# Exploring a nanobody interface with a Roseovarius cytoskeletal protein

The target is a polymer-forming cytoskeletal protein from Roseovarius, or possibly one domain of it.

Target sequence: MTDSVIEEDLIIEGNINASKGDLDIKGRVTGNVNAHAVKLHLKGSIDGELSAKIVTIEGKHKGSVQCDELTLTSTSDLNAKVAAQTMTTENGAKIAGTVKVTGKP

The site lies near its N-terminus, where an acidic loop leads into strands bearing both hydrophobic and polar side chains.

Starting nanobody: EVQLVESGGGLVQPGGSLRLSCAASGYTSSIKVMGWYRQAPGKGREFVAAILPGDTIIYADSVKGRFTISRDNSKNTVYLQMNSLRAEDTAVYYCAAGRKLRLSSLYWGQGTQVTVSS

Folding the sequences together gives this model.
Amino acid sequence: MTDSVIEEDLIIEGNINASKGDLDIKGRVTGNVNAHAVKLHLKGSIDGELSAKIVTIEGKHKGSVQCDELTLTSTSDLNAKVAAQTMTTENGAKIAGTVKVTGKP
Amino acid sequence: EVQLVESGGGLVQPGGSLRLSCAASGYTSSIKVMGWYRQAPGKGREFVAAILPGDTIIYADSVKGRFTISRDNSKNTVYLQMNSLRAEDTAVYYCAAGRKLRLSSLYWGQGTQVTVSS
């Protein structure tokens, strides 16, 4: 497990490239995020395009998400265009926007 | 207990290039992240670029495609190659380093002036 964590006092307007790594986001990101796995923590937010193989959302995301596995926890607030192979939503998750779940090939 | 020393700033014409260096000393085994911020007159300190563990790289939108951050772990040194410089890049550039990318716990260098003017 990597220590790639964007802590809660950070505000980043830009792009994050962690294509081979796991990324924890506790701060605010405006822009594009690319990683192998992304966990958007409860107090974190992303406004932009999120691309990873594995995405877990506890916080707020606006924009788009493209991934293989998407998990929306009970605290998530997602307002985005979603493209995923699989999607798990916990009771209480908030979803607005368009959702395409293709299923495994 | 970490000291950061920047170098490489100066006066350059628009379109020119500069390469900043920042060497860390002291308890450098605690350093996991290194990066650059800048502060123009009358403005707050602005994120520029950072390298996180696993060679994760972050660039601000304002510098994407023009600046390149790199790191030499054997020397505990981070570099910022700045190309296609613009007047808007004029600022004091600060090196930052720490265990986490958290503003409240980063160590900071003294800053180096970059001035882009004709």

Every structure and binding effect here is inferred by computation, not observed. Numbering is sequential along each chain and follows no antibody scheme. Residues belong to the binder unless marked as the target's. Each mutant is made from and compared with the incumbent, the best design so far.

## 1. T56V/L103P

In CDR2, T56 hydrogen-bonds to target S4 and rests against target A18. In CDR3, L103 touches target D9 and L10, with a backbone hydrogen bond to the former. Is this binder improved by T56V/L103P?

It appears not; predicted binding worsens sharply, and no reliable pose emerges. Valine lacks threonine's hydroxyl and proline constrains the backbone, so either could be responsible.

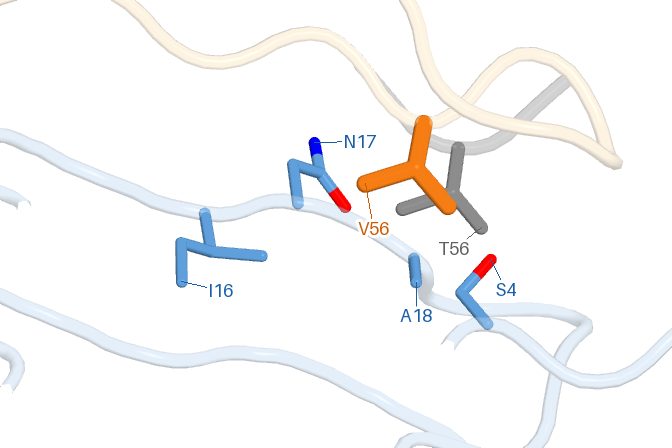
T56V beside target S4, I16, N17 and A18, with the old side chain gray, the new one orange and target residues blue. These views use one predicted model apiece and draw its polar contacts as dashes; the discussion ignores those that don't recur across predictions.

## 2. I58V/S104A

I58 in CDR2 sits against target I6, I12 and I16, while S104 in CDR3 makes backbone and side-chain hydrogen bonds to target D9. Briefly, what does I58V/S104A do to binding?

It is predicted to impair it, and the binder's placement becomes uncertain. Both substitutions remove something plausibly useful: hydrophobic bulk at 58 and a hydroxyl at 104.

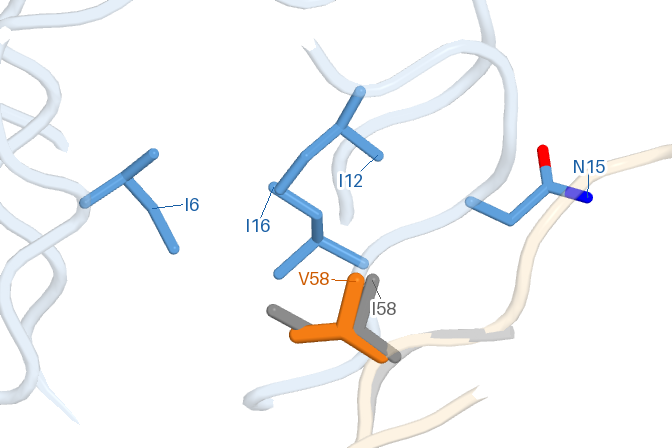
I58V with target I6, I12, N15 and I16.

## 3. G54R/I57T

In CDR2, G54 has no steady target contact, and I57 pairs its backbone with that of target N17. Does G54R/I57T strengthen or weaken the complex?

It strengthens the modelled complex, and this mutant becomes the incumbent. T57 keeps the pairing, R54 grazes target D3, K20 and G21, and L103 loses contact with target L10. Arginine may complement the site's overall acidity, and threonine suits a strand, but the contacts offer no clear explanation.

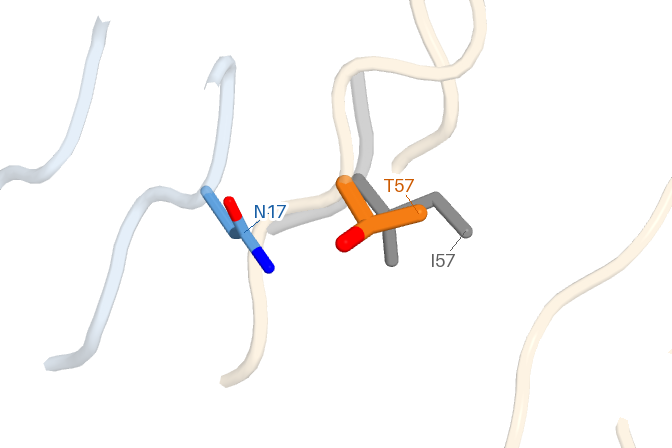
I57T beside target N17.

## 4. T57H/S104N

T57 pairs with the backbone of target N17, and S104 holds target D9 through backbone and side-chain hydrogen bonds. Is the binder improved by T57H/S104N?

It appears not; computed binding worsens. The backbone bonds survive, but N104 lacks the side-chain bond, and I58 loses contact with target I6. Serine's short hydroxyl-bearing side chain may suit the aspartate particularly well, though histidine could also contribute to the loss.

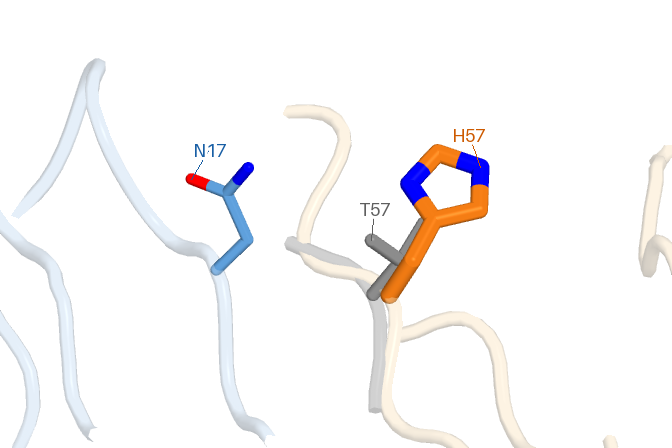
T57H beside target N17.

## 5. L101I/L103K

L101 in CDR3 pairs with the backbone of target E7 and leans on target L10. L103 has a backbone hydrogen bond to target D9. In short, how does L101I/L103K affect binding?

It severely impairs predicted binding, leaving no dependable pose. Branching close to the backbone at 101, or a charge replacing leucine at 103, may unsettle this loop.

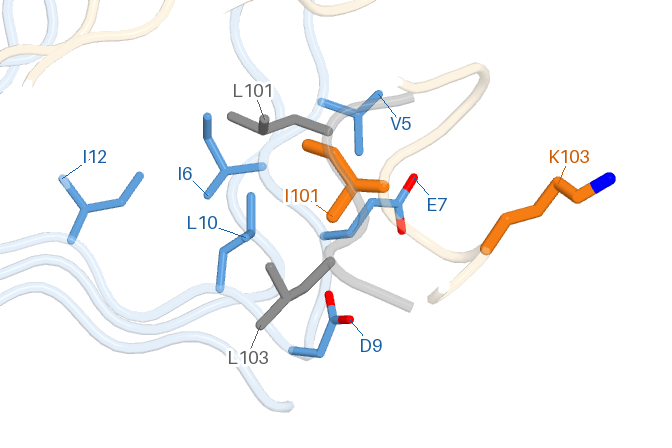
L101I/L103K with target V5, I6, E7, D9, L10 and I12.

## 6. L52I/I58L

L52 in CDR2 touches target S4, and I58 meets target I6, I12 and I16. Does L52I/I58L strengthen or weaken the complex?

It is expected to weaken it greatly. I52 still touches target S4, and L103 regains target L10, but L58 retains only target I16. Both substitutions exchange isomers, so side-chain shape probably matters beyond hydrophobicity alone.

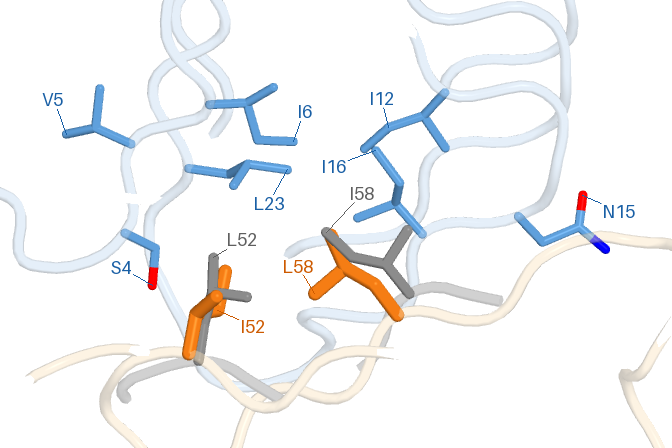
L52I/I58L amid target residues including S4, I6, I12 and I16.

## 7. K32R/K100R

K32 in CDR1 has no steady target contact, while K100 in CDR3 lies against target E7. Does K32R/K100R make a better binder?

It appears so; predicted binding improves, and this mutant is the new incumbent. R32 forms a salt bridge with target D3, and R100 stays against target E7. Arginine's longer reach and broad charged group may help it engage the acidic loop, although neither substitution is tested alone.

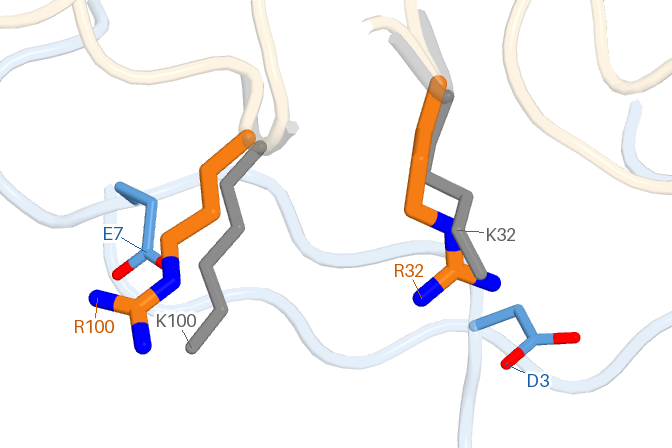
K32R/K100R with target D3 and E7.

## 8. T56I/L101T

In the incumbent, T56 rests against target A18, while L101 pairs with the backbone of target E7 and touches target L10. Briefly, what does T56I/L101T mean for binding?

A large predicted loss, with no trustworthy pose. Position 56 gives up a small polar side chain and position 101 a larger hydrophobic one, and either may be needed where it is.

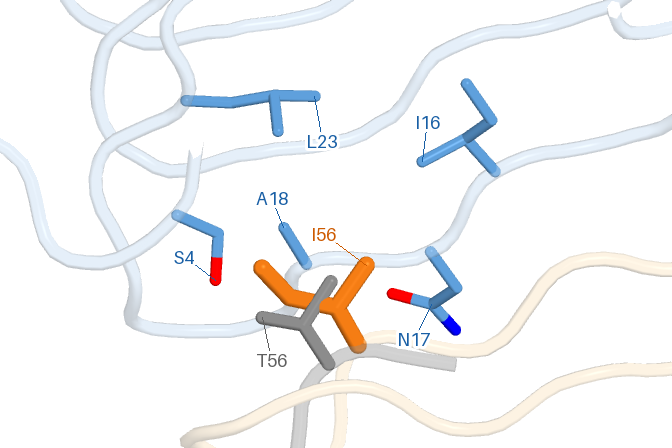
T56I with target S4, I16, N17, A18 and L23.

## 9. L101F/S105D

L101 contacts target L10 and the backbone of target E7, whereas S105, also in CDR3, has no steady partner. Does L101F/S105D strengthen or weaken the complex?

It greatly strengthens the computed complex, and the mutant takes over as incumbent. F101 keeps leucine's contacts and also reaches target I12, while D105 finds no steady partner. Framework D61 gains a hydrogen bond to target N15, I58 loses target I12, and R100 eases away from target E7. The larger ring probably covers the hydrophobic patch better, though an indirect contribution from D105 remains possible.

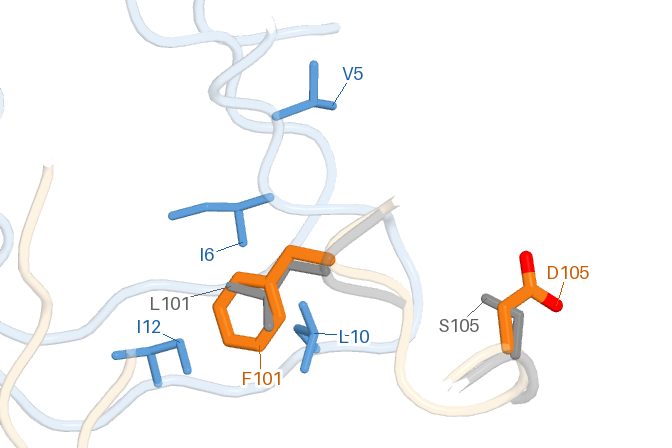
L101F/S105D with target V5, I6, L10 and I12.

## 10. P53M/I58L

P53 in CDR2 touches target D3 and makes a backbone hydrogen bond to target S4. I58 now meets target I6 and I16. Is the binder improved by P53M/I58L?

It appears not; modelled binding is much worse. M53 keeps the hydrogen bond but loses target D3, while L58 keeps isoleucine's partners and adds target I12. Losing proline's rigidity may be costly, or leucine may fit poorly despite touching the patch.

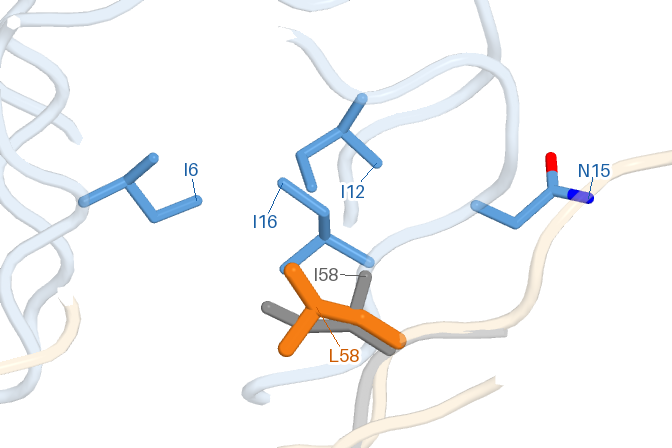
I58L with target I6, I12, N15 and I16.

## 11. S29F/R100Y

S29 in CDR1 has no steady target contact, and R100 only brushes target E7. In brief, how does S29F/R100Y affect binding?

It impairs predicted binding. F29 also lacks a steady contact and Y100 still brushes target E7, so the contacts do not explain the loss. Removing a positive charge near the acidic loop is one possible cause.

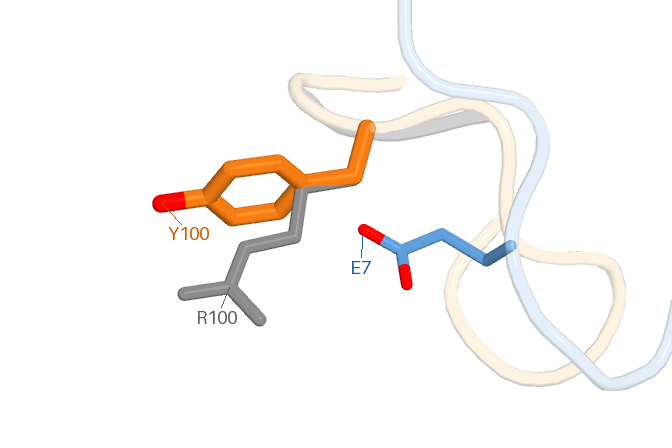
R100Y beside target E7.

## 12. D55L/R100H

D55 in CDR2 grazes target N17, as R100 does target E7. Does D55L/R100H strengthen or weaken the complex?

It weakens the predicted complex substantially. Both glancing contacts persist and T56 gains packing against target S4, none of which accounts for the drop. Histidine's mostly neutral side chain, or an exposed leucine at 55, might be unfavorable.

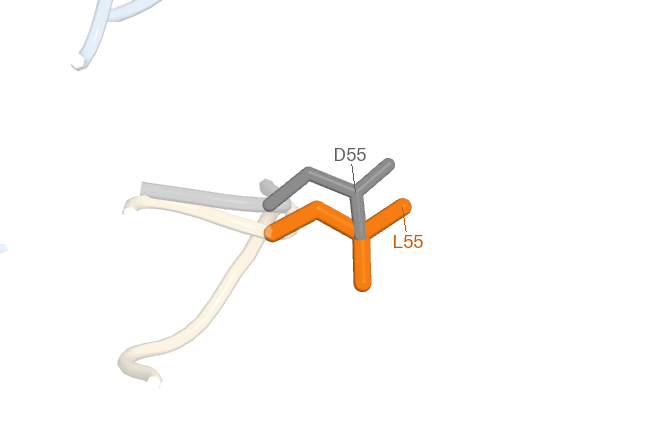
D55L, with no target residue close enough to be drawn.

## 13. T56Y/F101N

T56 hydrogen-bonds to target S4 and touches target A18. F101 covers target L10 and I12 and pairs with the backbone of target E7. Is T56Y/F101N an improvement?

It appears not; computed binding falls steeply, and the binder cannot be placed with confidence. Tyrosine may crowd position 56, while asparagine is a small, polar replacement for a hydrophobic ring.

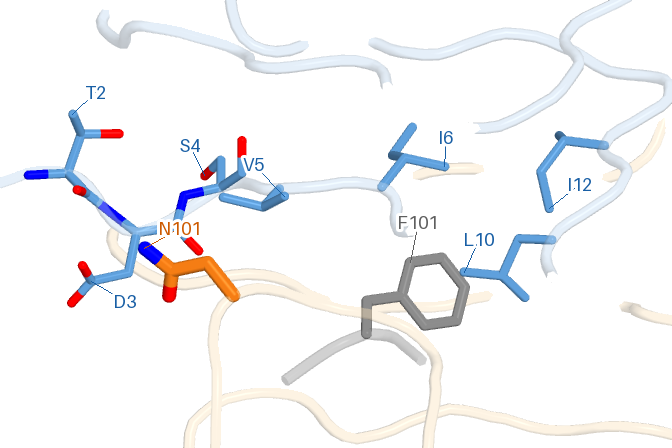
F101N laid onto the incumbent's pose, with target residues including V5, I6, L10 and I12.

## 14. I58Y/F101Q

The side chain of I58 meets target I6 and I16, and that of F101 meets target L10 and I12. Briefly, what does I58Y/F101Q do to binding?

It is predicted to impair it severely, and no convincing pose results. Both substitutions bring polar groups to a hydrophobic surface, and tyrosine may also be too bulky at 58.

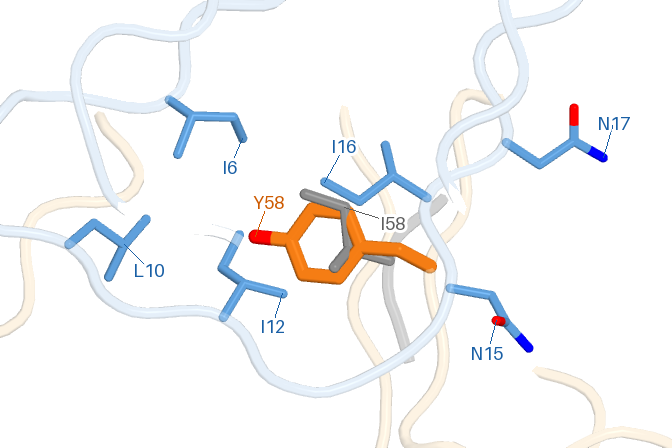
I58Y with target I6, L10, I12, N15, I16 and N17.

## 15. L52N/T56N

L52 lies against target S4, while T56 hydrogen-bonds to that serine and touches target A18. Does L52N/T56N strengthen or weaken the complex?

The prediction is a far weaker complex with no settled pose. Asparagine can form hydrogen bonds, but it may reproduce neither threonine's geometry nor leucine's nonpolar packing.

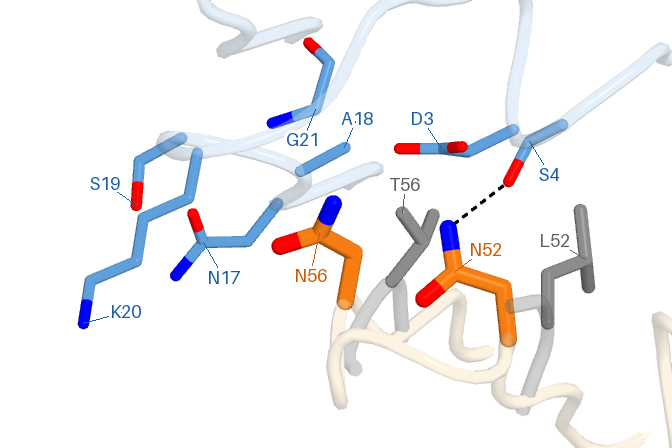
L52N/T56N amid target residues including D3, S4, N17 and A18.

## 16. R32N/R54G

In this incumbent, R32 only skims target D3, and R54 skims target K20. Is the binder improved by R32N/R54G?

It appears not; expected binding worsens. N32 has no steady contact, and G54 just reaches target T2. The arginines may help through longer-range attraction to an acidic target, which would agree with mutants 3 and 7, but their separate contributions are unknown.

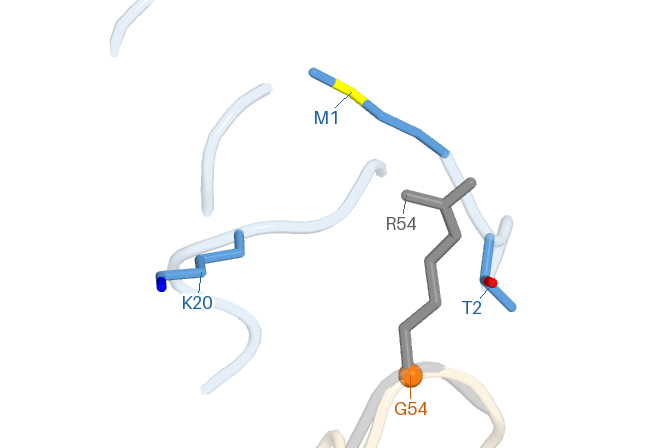
R54G with target M1, T2 and K20.

## 17. Y59F/F101L

Y59 in CDR2 pairs with the backbone of target N15. F101 does so with target E7 while covering target L10 and I12. In short, how does Y59F/F101L affect binding?

It greatly impairs modelled binding. The backbone pairings hold, and L101 touches target L10 but misses target I12. I58 regains target I12, and R100 packs and forms a salt bridge with target E7, without making up the loss. This supports a role for the ring at 101, although the missing hydroxyl at 59 could matter too.

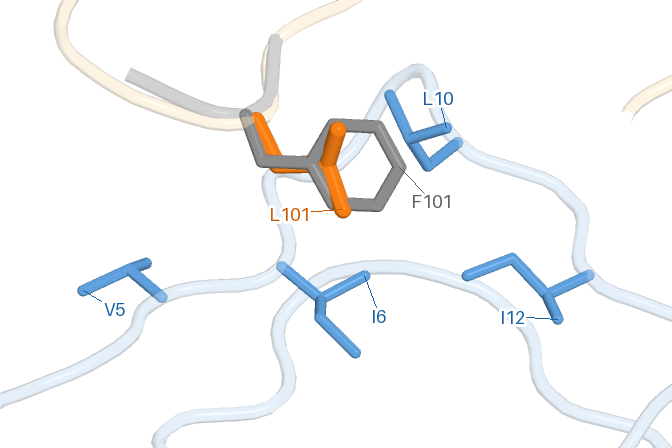
F101L with target V5, I6, L10 and I12.

## 18. L52I/T56I

L52 touches target S4, and T56 hydrogen-bonds to it while resting against target A18. Does L52I/T56I strengthen or weaken the complex?

It weakens the computed complex by a wide margin. The isoleucines preserve the packing, but the hydrogen bond from 56 disappears. That loss is a plausible cause, though L52I also features in the much poorer mutant 6 and may share the blame.

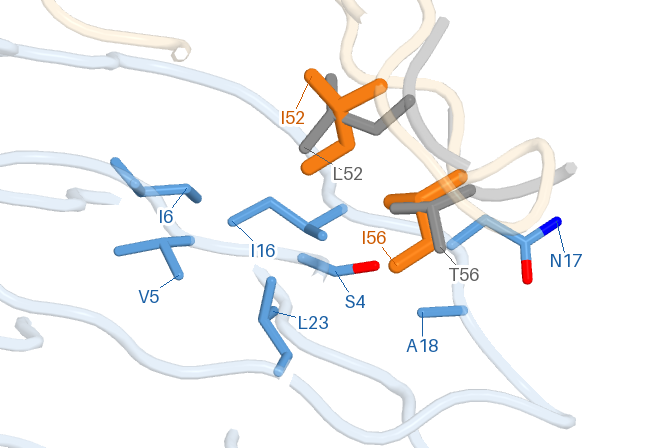
L52I/T56I amid target residues including S4, I16, N17 and A18.

## 19. R100K/F101R

R100 brushes target E7, while F101 pairs with that residue's backbone and covers target L10 and I12. Briefly, what does R100K/F101R mean for binding?

A severe predicted loss, without a reliable pose. Lysine at 100 is compatible with binding poses in earlier incumbents, so suspicion falls mainly on placing a charge against the hydrophobic patch at 101.

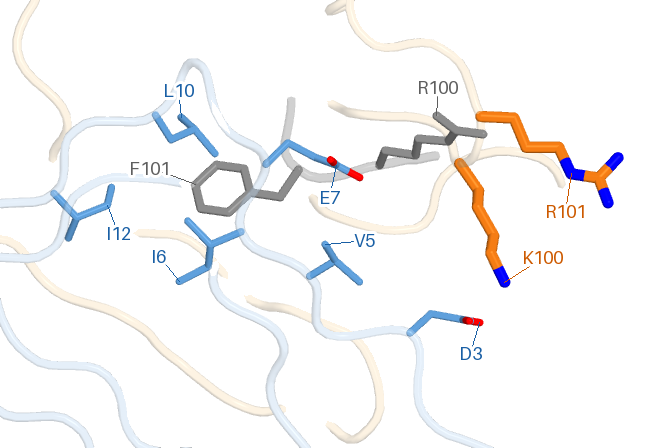
R100K/F101R laid onto the incumbent's pose, with target D3, V5, I6, E7, L10 and I12.

## What the target wants from a binder

The best design is mutant 9, which carries K32R/G54R/I57T/K100R/L101F/S105D. Its interface is confidently modelled, and its predicted binding is far better than the starting nanobody's.

Final sequence: EVQLVESGGGLVQPGGSLRLSCAASGYTSSIRVMGWYRQAPGKGREFVAAILPRDTTIYADSVKGRFTISRDNSKNTVYLQMNSLRAEDTAVYYCAAGRRFRLSDLYWGQGTQVTVSS

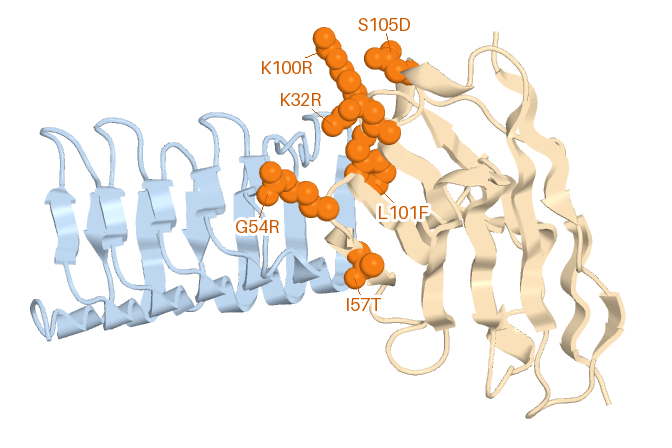
The final complex, with the target pale blue, the binder pale orange and side chains that differ from the start as orange spheres.

The predictions favor backbone pairing around a well-fitted hydrophobic center. T57, Y59 and D61 pair with target N17, N15 and E13, respectively, and F101 pairs with target E7. The center appears best served by phenylalanine at 101, against target L10 and I12, and isoleucine at 58, against target I6 and I16. Framework F47 also touches target I12.

Around this center, the predictions favor small hydroxyl-bearing side chains: T56 for target S4 and S104 for target D9. They also favor keeping L52 and P53 beside target S4, and L103 beside target D9 and L10. R102, never varied, forms a salt bridge with target E7, and arginines at 32, 54 and 100 seem to suit the acidic surroundings.

The changes to avoid are smaller or polar residues at 101, reshaping at 52 or 58, replacement of T56 or S104, and loss of peripheral positive charge. Because every mutant combines substitutions, these predicted preferences are firmest where several mutants agree, as at 56, 58 and 101.